Side-chain replacements in a minibinder against 3-demethoxyubiquinol 3-hydroxylase

Our target is 3-demethoxyubiquinol 3-hydroxylase from Herbaspirillum seropedicae.

Target sequence: MQFVDELISDFDKALRVINGVVFESRPNPGRGLPDGVMSEAEKRHAAGLMRVNNVGEVCAQALYDAQGRFAQKAEIKNAFARAGIEEEDHLAWTAERLRELGSHTSLLNPLWYGGAYVLGSIAARLGDARNLGFVSETERQVEHHLMGHLDKLPAQDNRSRAIVDQMRIDEIEHGQAARDLGAAEMPAPVKGLMKAMAKVMTTVAYRI

Starting binder sequence: GKEELKKLNKMEFKYFRKKLLIIFKQIIKDAEEHNKKKGEYTPESVQRIIDIFYIQFGFALFLFRIYQAIRLALA

Folding the sequences together gives this model.
Amino acid sequence: MQFVDELISDFDKALRVINGVVFESRPNPGRGLPDGVMSEAEKRHAAGLMRVNNVGEVCAQALYDAQGRFAQKAEIKNAFARAGIEEEDHLAWTAERLRELGSHTSLLNPLWYGGAYVLGSIAARLGDARNLGFVSETERQVEHHLMGHLDKLPAQDNRSRAIVDQMRIDEIEHGQAARDLGAAEMPAPVKGLMKAMAKVMTTVAYRI
Amino acid sequence: GKEELKKLNKMEFKYFRKKLLIIFKQIIKDAEEHNKKKGEYTPESVQRIIDIFYIQFGFALFLFRIYQAIRLALA
């Protein structure tokens, strides 16, 4: 039954992430900041961007869970565990903001989590350097998307902007940590495929 | 043999189903506790979990059955 208990633990984590039952360890950086008045269209747009950010974190959690299963070195397992705690903060912050904007997290979270978990499992079997390289490239692409969201958010949406800025800082740190642990550079075709998959995800998650 | 594996599969499925149900109940309880601390809009996220509970629970059981079928086929 030890294997079944481990599988149950994995499902517990997945179900919590998919359904947004996660709790912040650090205070939400947007909480308490004044928002300017936003139209309903502006609120829907901001919600779409924050949903994309939340889905990105759902995927990141799935990747970390899959990679933690296969990583052999304690140093690497500990690094993933610490990053996972900060990514749970991102999940909690973006979910809170979505509720404030009168919206919700993605209805397709089971798909996002499952897909990312499969990809993370594949990457983990390629060895620690390539596994870390996949994480490093993922964090870099997420950081670039977050920078773009700062330009696209309504100017008066101070709470979302504060959340996105802190997320961007954390993502840079996570990417650097992966490189410091020996992340391999991903080949250009792999980076391109990752961008294409991210484009599909962001297009869909913006709406649902 | 395969007969022993079939018996193990039955026991494992019953155990998995029981534990999975316990986890779903705990997740709902944790979400309700979180709502009480934050207030006004968290009831909607708890209701979403409840509304899709049977779907997620059924799908998890289905995935576990697929795993068991593959394991039996490879035995």

Every structure and binding outcome here is a computational prediction, and none comes from an experiment.

We begin with H34K in the binder's first helix, which scores level with the starting sequence. Histidine rests against target F23, whereas lysine hydrogen bonds to the backbone of target V22. It looks like an even trade, and the starting design remains our parent sequence, the best so far.

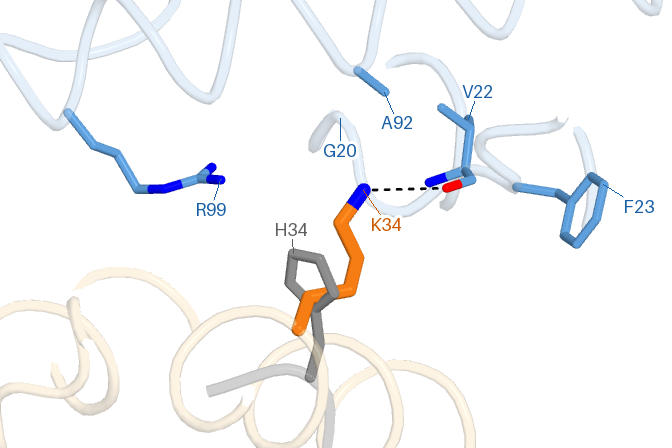
H34K near target V22 and F23, with the old side chain gray, the new one orange and target residues blue. Only one of the repeated predictions is pictured each time, with dashes for its possible hydrogen bonds; the description keeps to bonds found in a majority of the models.

Next comes D30Q, which is predicted to impair binding. Aspartate forms a salt bridge with target R16. Glutamine still hydrogen bonds to that arginine and also touches target F23, but this apparently cannot make up for the missing charge.

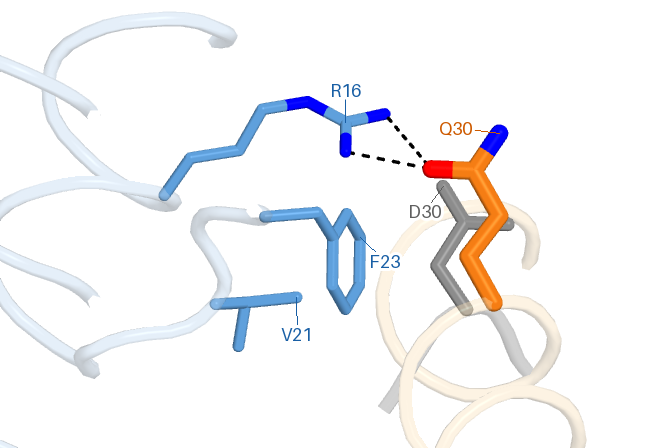
D30Q with target R16, V21 and F23.

In the binder's loop, Y41L+T42S scores below the parent sequence. Leucine lies against target R99 as tyrosine does, and position 42 has no lasting contact either way. An aromatic ring may suit arginine better, though we cannot separate the two replacements.

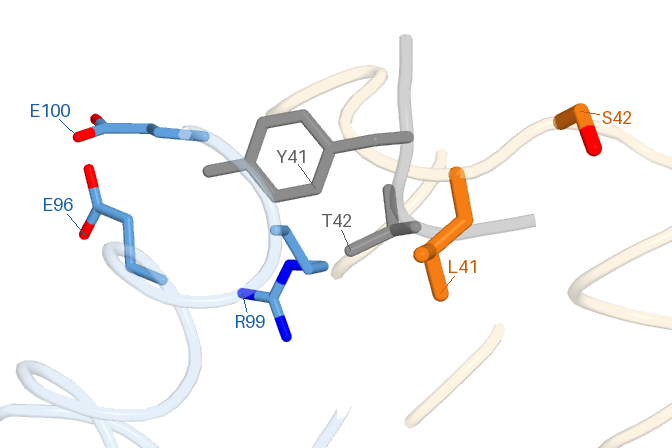
Y41L+T42S with target E96, R99 and E100.

Now take F16Y+D30W, a large predicted loss. This candidate cannot be placed reliably on the target, so we reason from the parent sequence. There, F16 sits among target V4, L7, I8 and F11, a nonpolar patch where a hydroxyl could be costly. Tryptophan, meanwhile, cannot keep the salt bridge to target R16. Either change could be responsible.

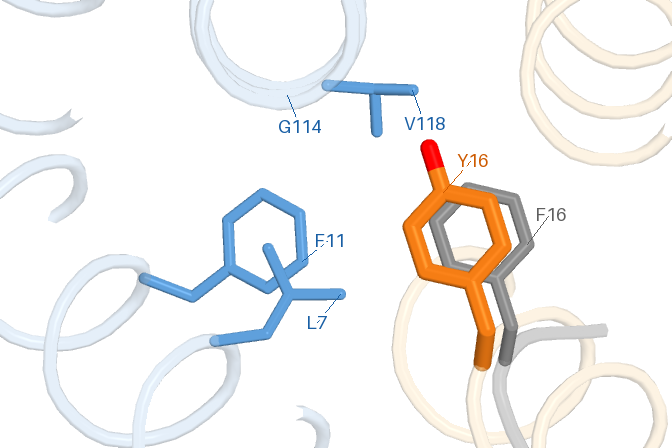
F16Y with target L7, F11, G114 and V118, the old binder overlaid on the new pose.

H34N+K38H is predicted to be tolerated, with no real change. Position 34 gives up its packing against target F23. Position 38 sheds a positive charge near target R31 and gains hydrogen bonds to target E96 and R99. These effects may cancel, and the parent sequence stays.

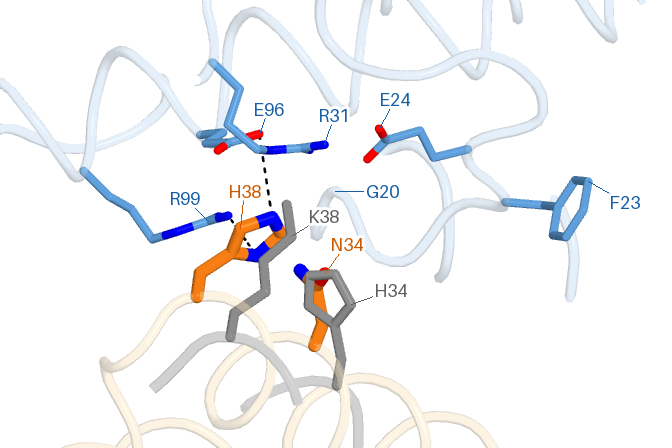
H34N+K38H with target F23, R31, E96 and R99.

K38Q scores about the same as the parent sequence and is not kept. Glutamine removes the like-charge pairing with target R31 and leans on target R99, which suggests that the repulsion costs little.

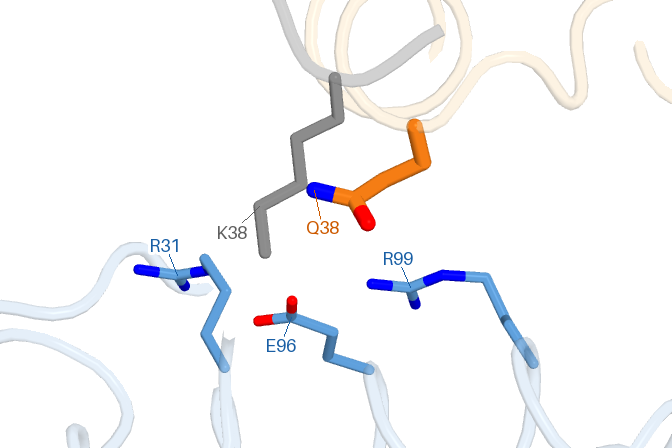
K38Q among target R31, E96 and R99.

With I27D+A31P, we expect a far weaker binder, and no dependable bound arrangement emerges. In the parent sequence, I27 nestles against target L15, R16 and V21, and A31 meets that same valine. Aspartate would bring charge into a largely greasy site, while proline may disrupt the helix.

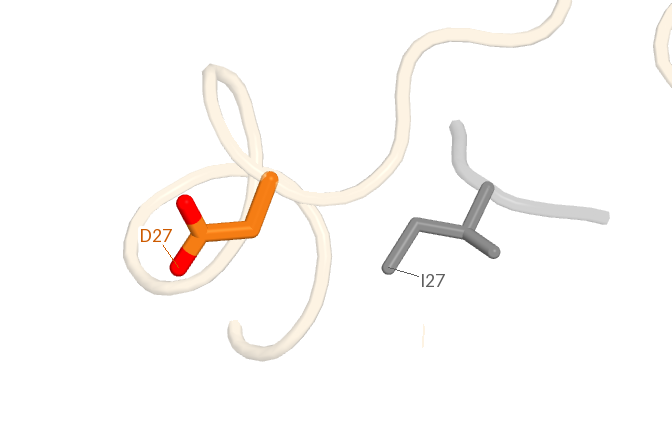
I27D, with the old binder superimposed on the new pose.

On the second helix, I52S is predicted to improve binding. Isoleucine only grazes target N19, and serine makes no persistent contact, so the local contacts do not explain the gain. Elsewhere, binder L63 reaches target F11 while binder L20 leaves target I8, perhaps reflecting a small shift in seating. This becomes our parent sequence.

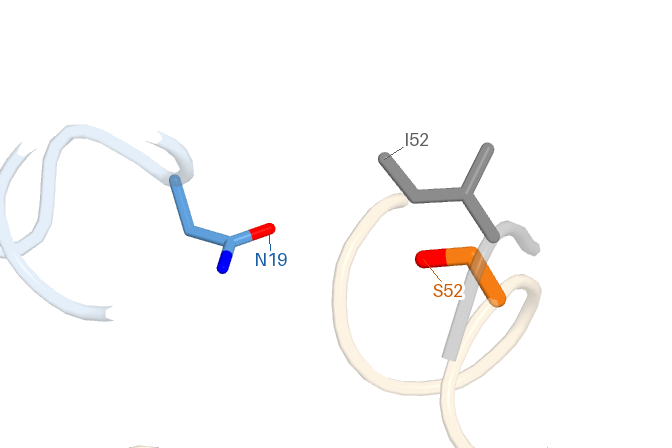
I52S beside target N19.

A31L scores far below that new parent sequence. Alanine fits against target V21, but with leucine the binder's placement is too uncertain to interpret. The extra bulk may be hard to accommodate in this particular sequence.

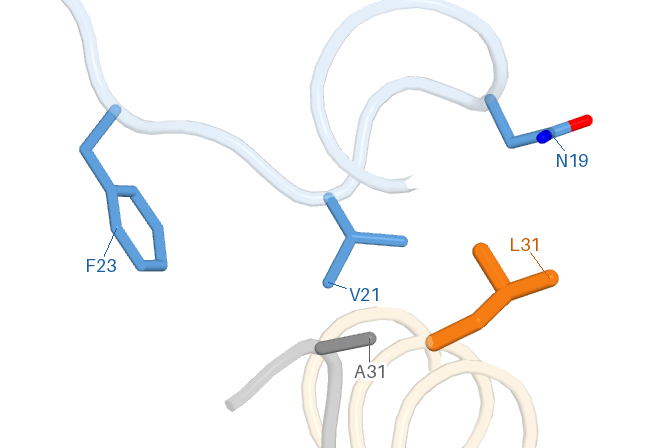
A31L with target N19, V21 and F23.

Consider I23R+F53I, a predicted gain. Arginine preserves isoleucine's packing against target I8 and D12, and adds a hydrogen bond to target S9 and a salt bridge to target D12. Its long stem and charged tip plausibly suit this boundary between nonpolar and acidic surface. At position 53, isoleucine meets target N19, where phenylalanine has no stable contact. Either could contribute, and both carry forward.

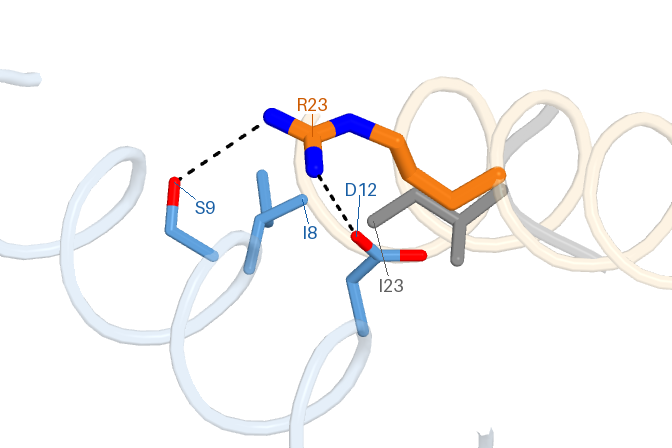
I23R with target I8, S9 and D12.

L20W+I27Q is predicted to be severely damaging. Tryptophan extends position 20's contacts from target F11 to target D12 and L15 as well, but binder F16 loses its hold on target F11. Glutamine hydrogen bonds to target D12 while giving up isoleucine's packing against target L15 and V21. New polar bonds seem a poor exchange for that hydrophobic fit, although tryptophan's bulk may also matter.

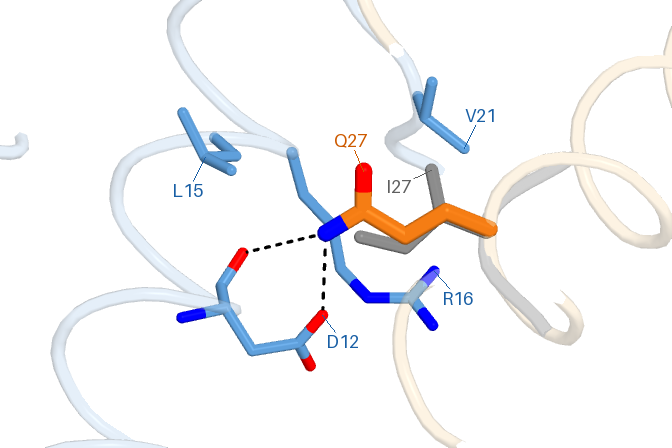
I27Q with target D12, L15, R16 and V21.

The candidate I53N is expected to be a weaker binder. Isoleucine sits against target N19, whereas asparagine only brushes target L15 and N19. Binder S52 picks up a hydrogen bond to target N19, but that apparently does not replace the lost packing.

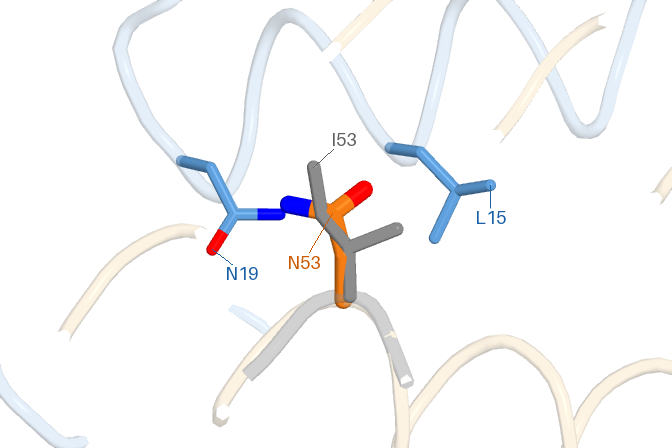
I53N near target L15 and N19.

Now F24V+A31L, which is predicted to be advantageous and becomes the parent sequence. Valine lightly touches target L15, where F24 by now has no consistent contact. Leucine keeps alanine's contact with target V21, and binder Y41 gains packing and a hydrogen bond with target R99. Recall that A31L alone is a large predicted loss. A smaller residue at 24 may let the helix settle with leucine aboard, but I23R+F53I has also arrived since then, so we cannot credit F24V alone.

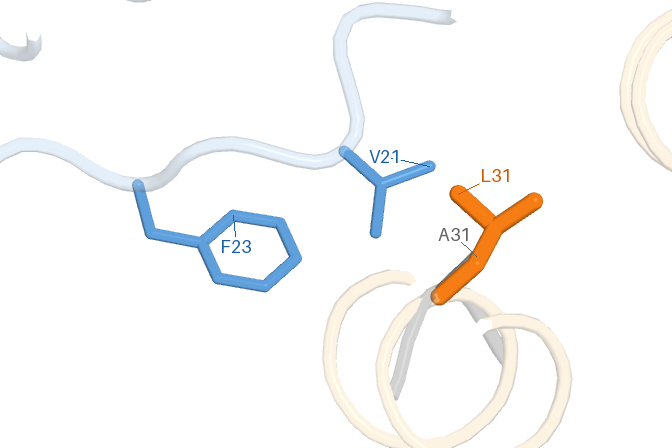
A31L beside target V21 and F23.

R23F+L63D scores far below the parent sequence and yields no trustworthy model of the complex. Phenylalanine cannot reproduce arginine's polar bonds to target S9 and D12. Aspartate puts a charge where leucine covers target F11. Both are plausible causes.

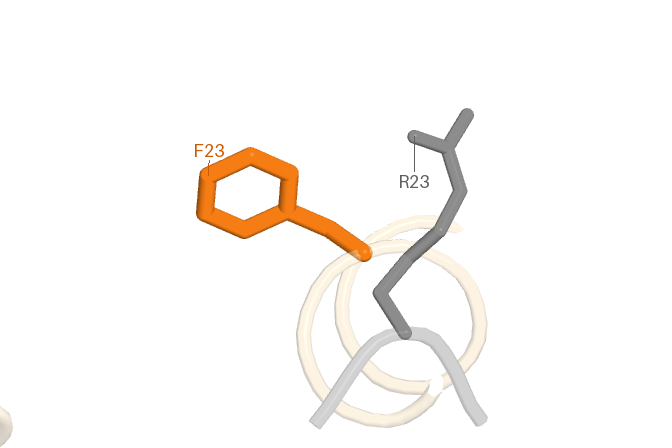
R23F, with the old binder laid over the new pose.

For R23V+I27V, we see a slight predicted loss. V23 still touches target D12, but the salt bridge and the contacts with target I8 and S9 are gone. V27 holds target R16 and V21 while losing target D12 and L15. Keeping position 27 nonpolar may help limit the cost.

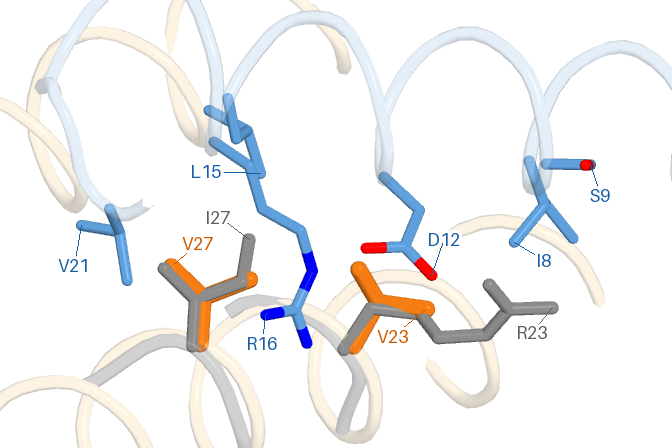
R23V+I27V with target I8, S9, D12, L15, R16 and V21.

R17K+H34N leaves predicted binding essentially unchanged and is not carried forward. Neither side chain at 17 engages the target steadily. At 34, asparagine exchanges packing against target F23 for a glancing contact with target V22, again suggesting that the histidine is dispensable.

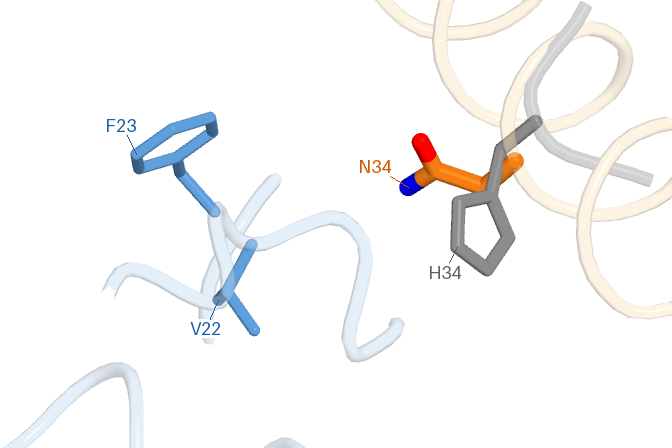
H34N near target V22 and F23.

Back in the loop, E40Q scores on a par with the parent sequence, which stays in place. Glutamate forms a salt bridge with target R99 but sits near the negative charge of target E96. Glutamine hydrogen bonds to both, so it probably removes an attraction and a repulsion together.

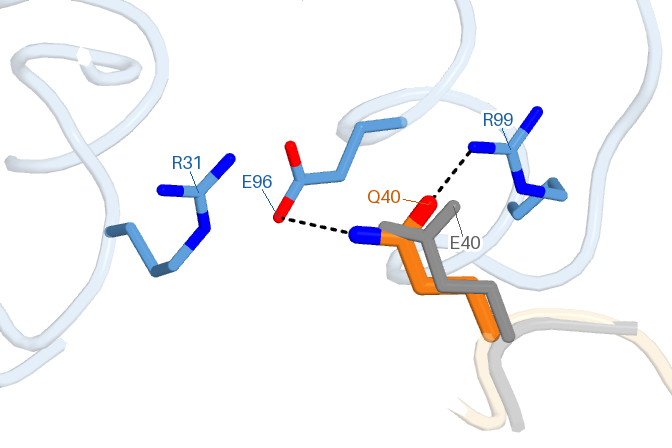
E40Q with target R31, E96 and R99.

R23K+Q56A is predicted to impair binding. Lysine keeps the packing against target I8 and D12 yet, despite its charge, makes neither arginine's salt bridge nor its hydrogen bond. Alanine loses glutamine's hydrogen bond to target N19 and scarcely reaches target L15. The cost could come from either site.

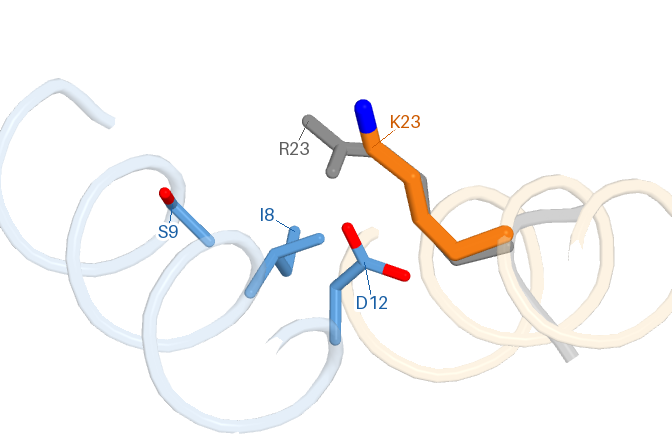
R23K with target I8, S9 and D12.

Our best design overall, then, carries I23R+F24V+A31L+I52S+F53I, and it is expected to be a far stronger binder than the starting design.

Final binder sequence: GKEELKKLNKMEFKYFRKKLLIRVKQIIKDLEEHNKKKGEYTPESVQRIIDSIYIQFGFALFLFRIYQAIRLALA

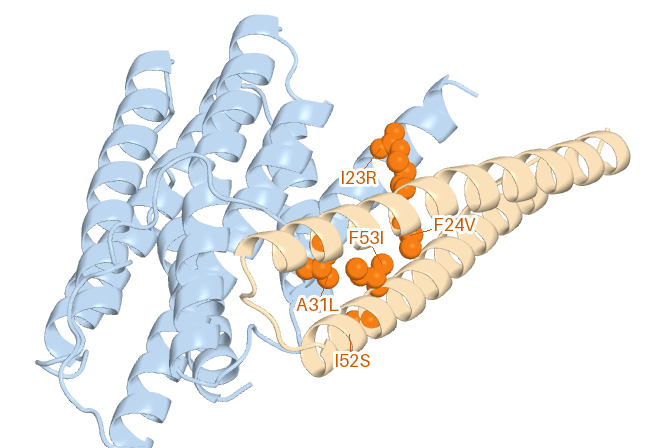
The final complex, with the target pale blue, the binder pale orange and side chains that differ from the start as orange spheres.

So what does this target want? The predictions favor nonpolar cover along the helical face formed by target V4, L7, I8, F11 and L15, extending to target V21. Binder F16, L20, I27, A60, L63 and F64 supply much of it. Around that strip, they favor matched polar partners: binder R23 for target S9 and D12, binder D30 for target R16, and binder Q56 for target N19, with isoleucine preferred over asparagine at binder position 53. Much of this evidence comes from paired replacements, so the individual contributions are inferences.

The predictions are indifferent to the replacements tried at binder positions 17, 34, 38 and 40, prefer serine to isoleucine at 52, and accept leucine at 31 only alongside other changes. They argue against neutralizing binder D30 and, less directly, against polar or charged side chains at 16, 27 and 63, tryptophan at 20, and proline at 31.